The target is a helix-turn-helix transcriptional regulator from Actinomycetes.

Target sequence, possibly a single domain: MAPRTTARLLADFAGHGRLAARTEPLVSLTEREEEVAATVARGRTNAEIADELHISLGTVKFHLASLMTKIGVSNRVQIVIWV

Starting nanobody, numbered sequentially rather than by an antibody scheme: QVQLVESGGGLVQAGGSLRLSCVVSGSIFSIILPGWYRQAPGKQRELVAAIDDDGERNYVDSVKGRFTISKDNAKKTVYLQMNSLKPEDTADYFCNLLLGRLGWRHVWGQGTQVTVSS

Here is the predicted structure of the unmutated complex.
């Protein structure tokens, strides 16, 4: 898996709802972390994220924990604000 | 009121092994995602391994097949077995609990240094 480019090009990662908030991230998120972030921003529960992305609940928790650390947030509401 | 104390770090030659331990004390244990993170000088802290409440283990790609997270509920201890260590594994290693109450809140240990010489 290649990391998302840091170039100034405004490429959308996987076409998720991050387009509305359009911010260039300060850190490199994996594709799964970006998908999880976008799904959280749409108000999905962890179980709904797992179903939508076809991954286990444990894997959702892993990506959320990693994502929160990378973007420097301490709770779920802050993820929504960041997106 | 949850406290995490890591141990088991040190200096090891490449190809060697270390086992990190994290003793959990305090009153909160439900809805917890225990995990190990690491931070190398000048880099962001990264999640290395986690084990959820169902016992499912997840790892960052760079350590898959080499590191194993486990827990011993009777001892309130989380372990990270690190095999086939590489110089790029050199970092401070931090135990972490992700608490589920009121959303997701991290609780951190003080860290234990792992240095892998080439």
């Amino acid at each position: 898996m290649a990391p998302r480019t840091t170039a100034r090009l405004l490429a959308d990662f996987a076409g998720h709802g991050r387009l509305a908030a359009r911010t260039e991230p300060l850190v490199s998120l994996t594709e799964r972390e970006e998908e999880v972030a976008a799904t959280v921003a749409r108000g999905r529960t962890n179980a709904e994220i797992a179903d939508e992305l076809h991954i286990s609940l444990g894997t959702v928790k892993f990506h959320l924990a990693s994502l929160m650390t990378k973007i420097g947030v301490s709770n779920r509401v802050q993820i929504v604000i960041w997106v | 009121q949850v406290q995490l104390v890591e141990s088991g770090g040190g200096l090891v030659q490449a190809g060697g092994s270390l086992r990190l331990s994290c003793v959990v004390s305090g009153s909160i244990f439900s809805i917890i995602l225990p995990g190990w993170y690491r931070q190398a000088p000048g880099k962001q802290r990264e999640l290395v391994a986690a084990i959820d409440d169902d016992g499912e283990r997840n790892y960052v790609d760079s350590v898959k097949g080499r590191f194993t997270i486990s827990k011993d509920n009777a001892k309130k201890t989380v372990y990270l077995q690190m095999n086939s260590l590489k110089p790029e594994d050199t970092a401070d290693y931090f135990c972490n609990l992700l608490l589920g109450r009121l959303g997701w809140r991290h609780v951190w240990g003080q860290g234990t240094q792992v240095t892998v010489s080439s």

All structures and effects on binding described here came from computational prediction, and none was measured in a laboratory.

## Variant 1

Glu56→Tyr in the binder's CDR2, together with Trp104→His in CDR3, ranked far lower than the starting design. Glu56 had hydrogen-bonded to the target's Ser56 and Thr59 and rested against Gly58, while Trp104 had covered the target's Asn46, Leu64 and Met68. The variant could not be placed reliably, and either the lost carboxylate or the smaller ring could have been responsible.

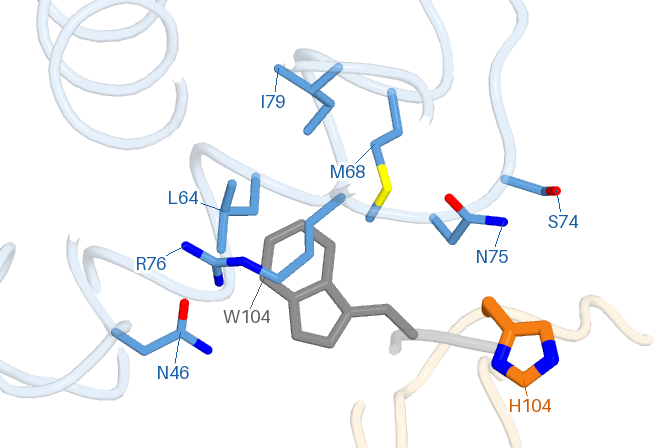
Trp104→His near the target's Asn46, Leu64 and Met68, with the old side chain gray, the new one orange and target residues blue. Dashes in these pictures mark polar contacts in a single prediction; the text goes by what most predictions agree on, which may be fewer bonds.

## Variant 2

With Asp52→Gly and Glu56→Arg, both in CDR2, predicted binding was sharply reduced. Asp52 had lain against the target's Gly58, and no dependable binding mode remained. Removing two acids and adding a base near the target's Lys61 probably made the charges a poor match.

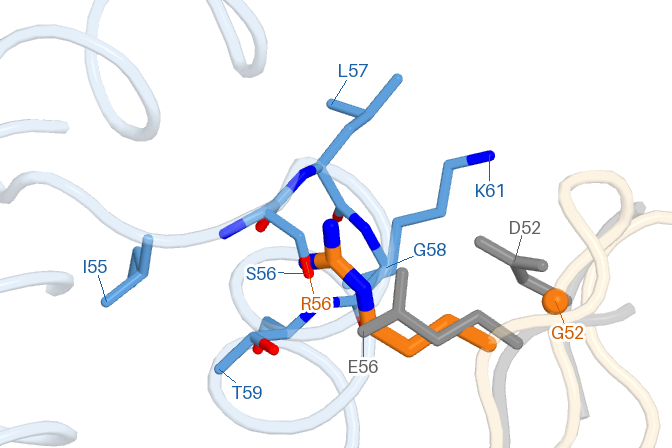
Asp52→Gly and Glu56→Arg, overlaid on the earlier pose, near the target's Ser56, Gly58, Thr59 and Lys61.

## Variant 3

Tyr59→Arg in CDR2 and Trp104→Ile in CDR3 had a strongly negative predicted effect. Tyr59 had only grazed the target's Phe62, so suspicion fell mainly on replacing the broad tryptophan ring over the target's Leu64 and Met68. The model offered no trustworthy complex in which to check this.

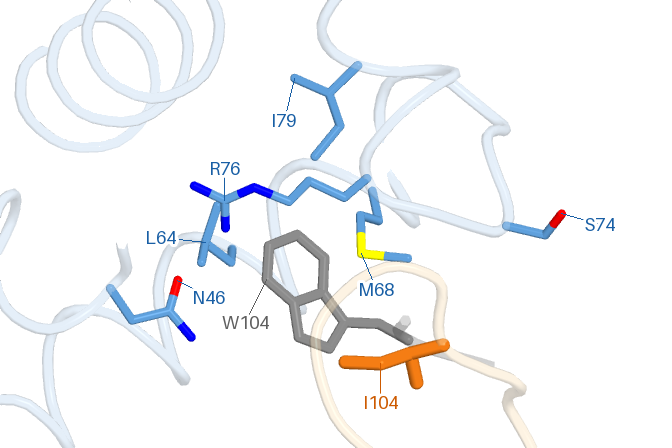
Trp104→Ile, overlaid on the earlier pose, near the target's Asn46, Leu64 and Met68.

## Variant 4

Pairing Asn58→Ser in CDR2 with Arg105→His in CDR3 made the modelled interaction much weaker and left the pose uncertain. Asn58 had hydrogen-bonded to the target's Gly58 backbone and Thr59, and leaned on Phe62. Arg105 had merely brushed the target's Ser74.

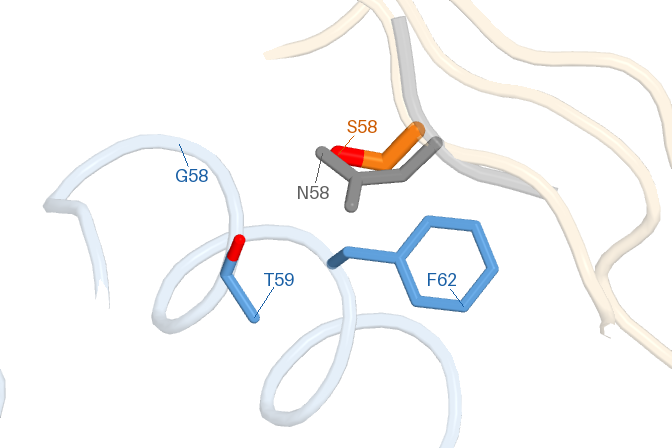
Asn58→Ser beside the target's Gly58, Thr59 and Phe62.

## Variant 5

Leu33→Ile alone, in CDR1, ranked far lower. Leu33 had rested against the target's Lys61, and without it the binder found no reliable position. Isoleucine is similarly hydrophobic but branches closer to the backbone, so shape probably mattered here.

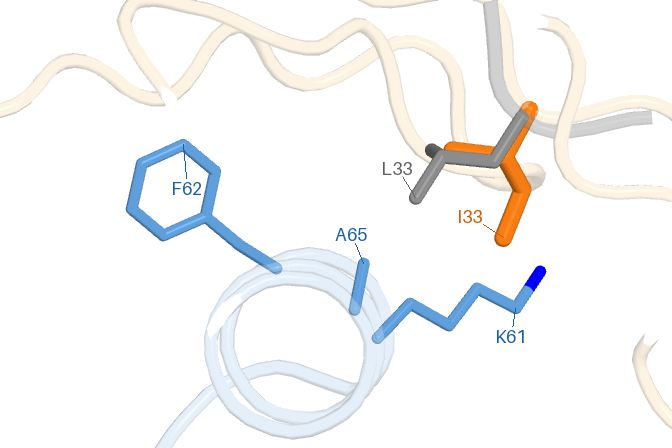
Leu33→Ile, overlaid on the earlier pose, near the target's Lys61, Phe62 and Ala65.

## Variant 6

Asn58→Ser by itself reduced predicted binding, again without a convincing pose. Serine was probably too short to reproduce the amide's hydrogen bonds to the target's Gly58 and Thr59. The drop was smaller than in variant 4, suggesting that Arg105→His had added a cost there.

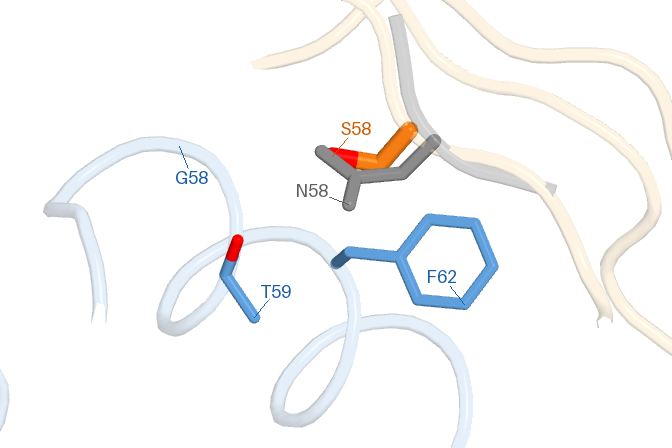
Asn58→Ser next to the target's Gly58, Thr59 and Phe62.

## Variant 7

For Asn58→Ile with Leu98→Gln in CDR3, the predicted effect was strongly negative, and the binding mode was unresolved. Isoleucine's side chain could not supply Asn58's hydrogen bonds, while glutamine put a polar group where Leu98 had met the target's Ala65. Either mismatch might have explained the loss.

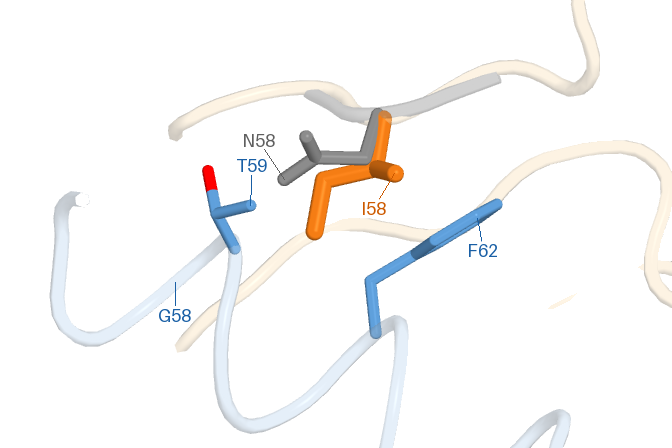
Asn58→Ile, overlaid on the earlier pose, beside the target's Gly58, Thr59 and Phe62.

## Variant 8

Leu33→Ile combined with Asp53→Ser in CDR2 ranked far lower, with no credible placement. Both original residues had engaged the target's Lys61, Asp53 through a salt bridge. Since Leu33→Ile had been very costly alone, this revealed little about the serine.

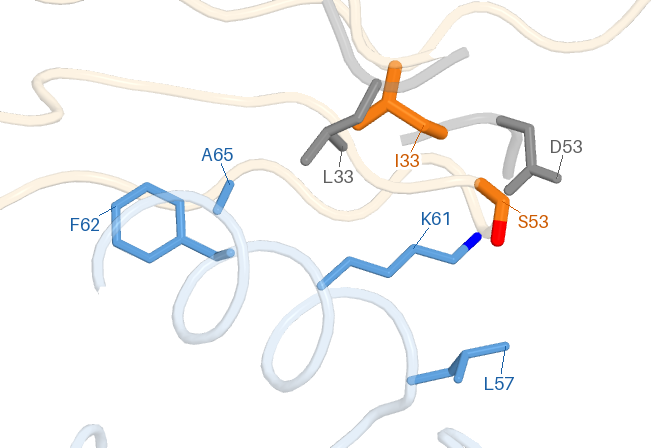
Leu33→Ile and Asp53→Ser, overlaid on the earlier pose, near the target's Lys61 and Phe62.

## Variant 9

When Leu33→Phe and Leu98→Phe were made together, the modelled interaction got much weaker. The leucines had contacted the target's Lys61 and Ala65, respectively. A rigid ring may have fitted badly at one site or both, but the pose was too uncertain to tell. The starting design remained the current lead.

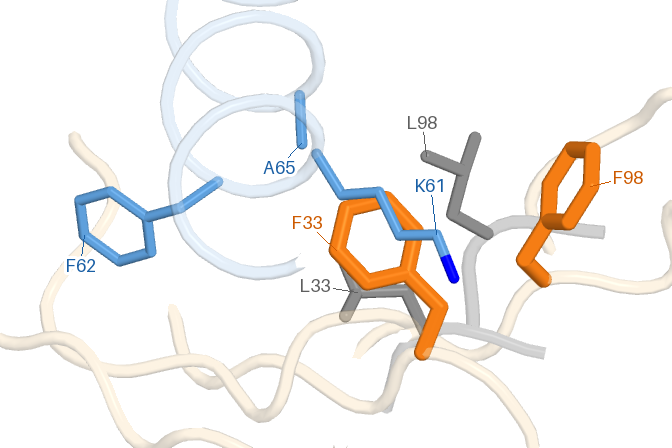
Leu33→Phe and Leu98→Phe, overlaid on the earlier pose, near the target's Lys61, Phe62 and Ala65.

## Variant 10

Pro34→Glu in CDR1 improved predicted binding and became the current lead. Neither residue touched the target consistently, so the benefit was presumably indirect, perhaps from freeing the backbone beside Leu33. The binder's Asp52 gained packing and a salt bridge with the target's Lys61. In the framework, Tyr37 gained a hydrogen bond to the target's Thr69, while Leu47 lost contact with the target's Ala65.

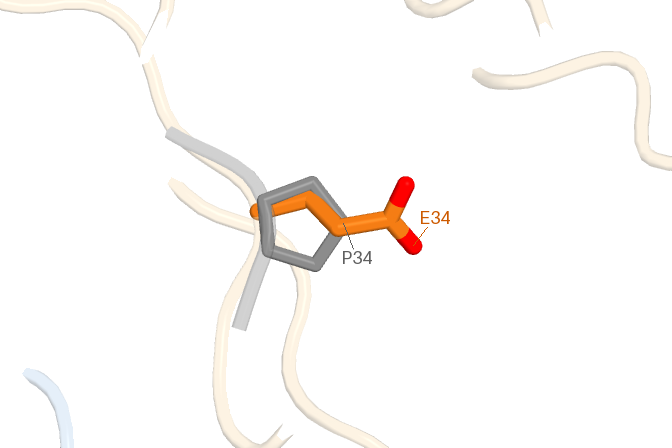
Pro34→Glu, with the old binder overlaid on the new pose and no target residue near enough to draw.

## Variant 11

Asp52→Arg with Asp53→Gly ranked far below the current lead, and no stable arrangement emerged. Both aspartates had formed salt bridges with the target's Lys61. The changes removed those partners and introduced a positive charge that probably repelled the lysine.

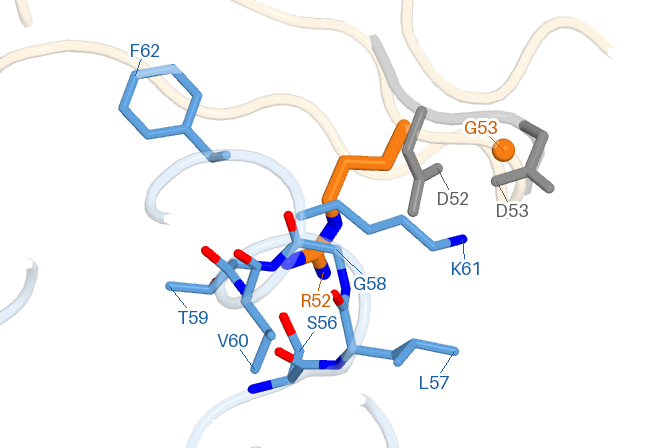
Asp52→Arg and Asp53→Gly, overlaid on the earlier pose, near the target's Gly58 and Lys61.

## Variant 12

Trp104→Glu and His106→Phe, both in CDR3, made the modelled interaction stronger and were carried forward. The pose shifted. Glu104 gave up tryptophan's contact with the target's Met68 but kept Leu64, hydrogen-bonded to Asn46, and engaged Arg76 through a salt bridge and a backbone hydrogen bond.

Where His106 had only skimmed the surface, Phe106 settled on the target's Ala65 and Met68, with a backbone hydrogen bond to Ser74. The binder's Tyr37 and Asn58 each lost a hydrogen bond. Phenylalanine may have taken over the hydrophobic role while glutamate served the polar edge, although neither change was tested alone.

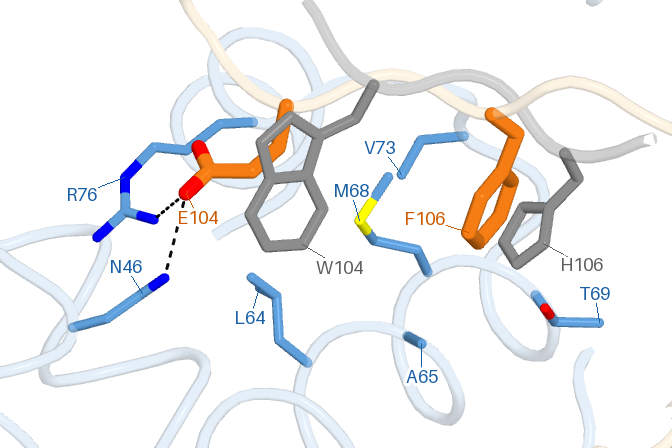
Trp104→Glu and His106→Phe among the target's Asn46, Leu64, Ala65, Met68 and Arg76.

## Variant 13

Asp53→Asn with Tyr59→Arg left predicted binding essentially unchanged, and neither was kept. Asn53 replaced the salt bridge to the target's Lys61 with a hydrogen bond, perhaps enough with Asp52 still present. Arg59 stayed at the fringe of the target's Phe62, and the binder's Asn58 lost its bond to the target's Gly58 backbone.

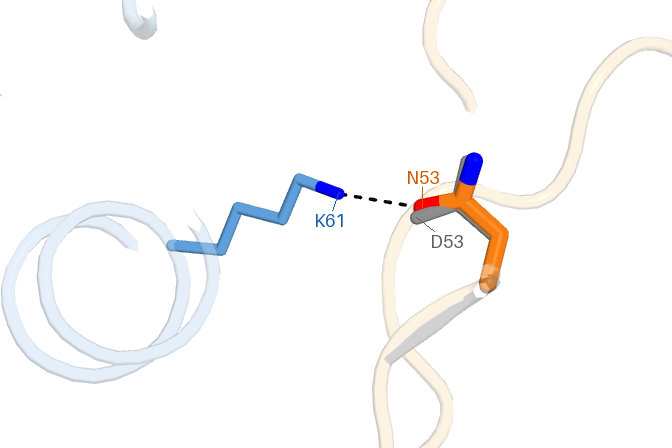
Asp53→Asn beside the target's Lys61.

## Variant 14

Tyr59→Phe with Leu98→Phe ranked higher and became the current lead. Leu98 had by then contacted only the target's Met68, whereas Phe98 spanned Leu64, Ala65 and Met68. Phe59 remained marginal, so the wider hydrophobic coverage was the likelier cause, though it was not isolated. The binder's Asn58 regained its bond to the target's Thr59, and framework Trp108 reached the target's Thr69. In hindsight, Phe33 looked the more suspect change in variant 9, although the surrounding sequence had differed.

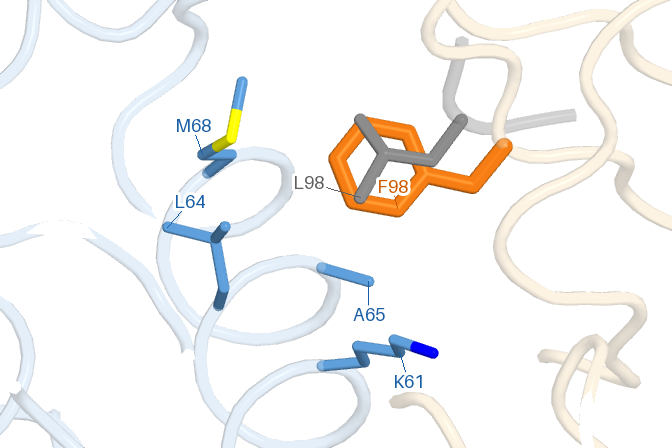
Leu98→Phe near the target's Lys61, Leu64, Ala65 and Met68.

## Variant 15

The predicted effect of Glu104→Asp with Phe106→Tyr was strongly negative. Glu104 had formed a salt bridge with the target's Arg76, but the shorter aspartate hardly reached Ser74, Asn75 or Arg76. Tyr106 kept the packing on the target's Ala65 and Met68 and added a hydrogen bond to the Ala65 backbone. Lost reach was therefore a plausible cause, though the new hydroxyl may also have carried a cost.

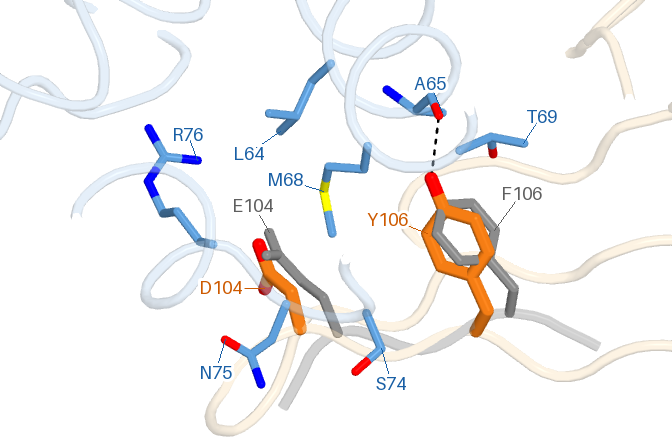
Glu104→Asp and Phe106→Tyr near the target's Ala65, Met68, Ser74 and Arg76.

## Variant 16

After Ala50→Met in CDR2, predicted binding was about the same, and alanine was retained. Methionine kept the contact with the target's Phe62 and also reached Lys61. However, the binder's Leu33 lost the target's Lys61, and Phe98 traded the target's Leu64 and Ala65 for Ser74. The added bulk seemed only to redistribute the packing.

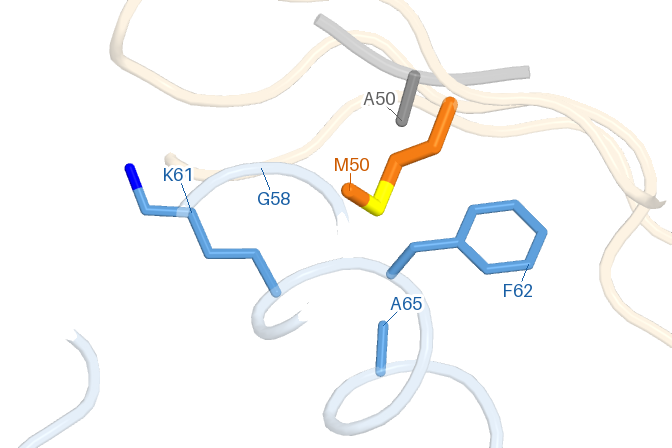
Ala50→Met near the target's Lys61, Phe62 and Ala65.

## Variant 17

Gly100→Asp and Arg105→Ala in CDR3 improved predicted binding, giving a new current lead. Position 100 made no persistent contact before or after. Arg105 had scarcely met the target's Ser74, but Ala105 formed a backbone-to-backbone hydrogen bond with it. Glu104 also bonded to that serine while losing its salt bridge to the target's Arg76, which therefore appeared dispensable. A smaller residue or a more negative CDR3 may have eased the approach to this target loop.

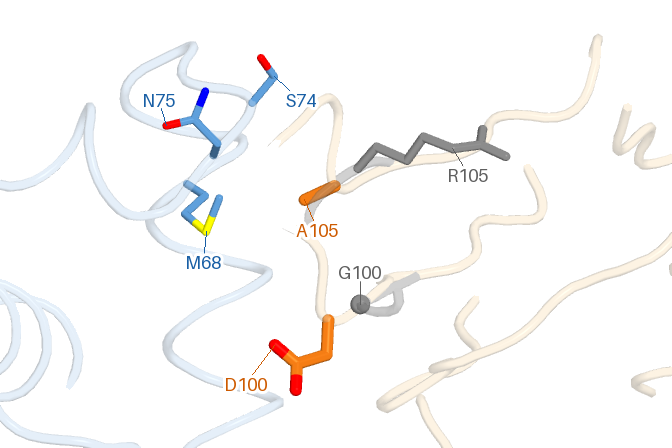
Gly100→Asp and Arg105→Ala near the target's Met68, Ser74 and Asn75.

## Variant 18

Asp53→Phe with Phe106→Lys made the modelled interaction much weaker. Asp53's salt bridge to the target's Lys61 and Phe106's packing on the target's Ala65, Met68 and Thr69 both vanished, and neither replacement made lasting contact. The binder's Asp52 and Tyr37 also lost contacts. A nonpolar ring probably suited the lysine as poorly as a charge suited the hydrophobic patch.

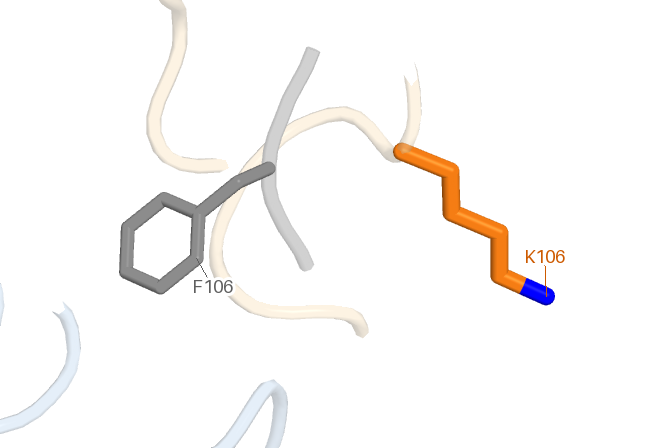
Phe106→Lys, with the old binder overlaid on the new pose and no target residue within drawing range.

## The resulting design

Variant 17 was the best overall, ranking far higher than the start with a confidently predicted interface. It carried Pro34→Glu, Tyr59→Phe, Leu98→Phe, Gly100→Asp, Trp104→Glu, Arg105→Ala and His106→Phe.

Final sequence: QVQLVESGGGLVQAGGSLRLSCVVSGSIFSIILEGWYRQAPGKQRELVAAIDDDGERNFVDSVKGRFTISKDNAKKTVYLQMNSLKPEDTADYFCNLFLDRLGEAFVWGQGTQVTVSS

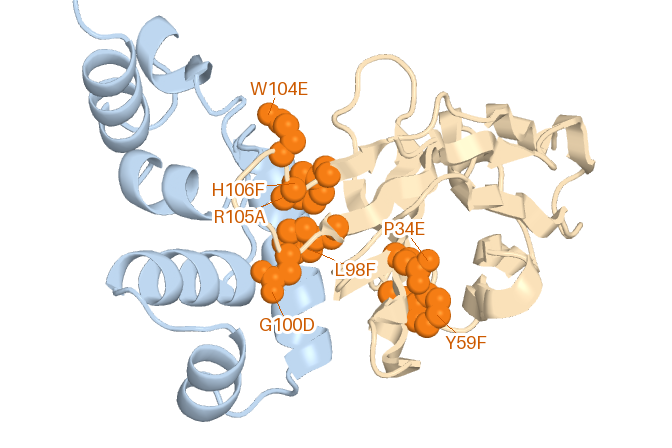
The final complex, with the target pale blue, the binder pale orange and side chains that differ from the start as orange spheres.

## What the predictions favored

Around the target's Lys61, the predictions favored the binder's Leu33 for packing and Asp52 and Asp53 for charge pairing, with asparagine apparently tolerated at 53. The binder's Glu56 and Asn58 supplied hydrogen bonds to the target's Ser56, Gly58 and Thr59, while Leu47 and Ala50 covered the target's Phe62.

The target's helical face at Leu64, Ala65, Met68 and Thr69 was best served by aromatic residues: Phe98 and Phe106, supported by framework Tyr37 and Trp108. At the target's Ser74 loop, the preferred design used a long acid at binder position 104 and alanine at 105. Glu34 helped without steady contact.

The clearest changes to avoid were Leu33→Ile and Asn58→Ser, each unfavorable alone. Evidence from paired changes also argued against positive charge at binder positions 52, 56 or 106, phenylalanine at 33 or 53, and shortening Glu104.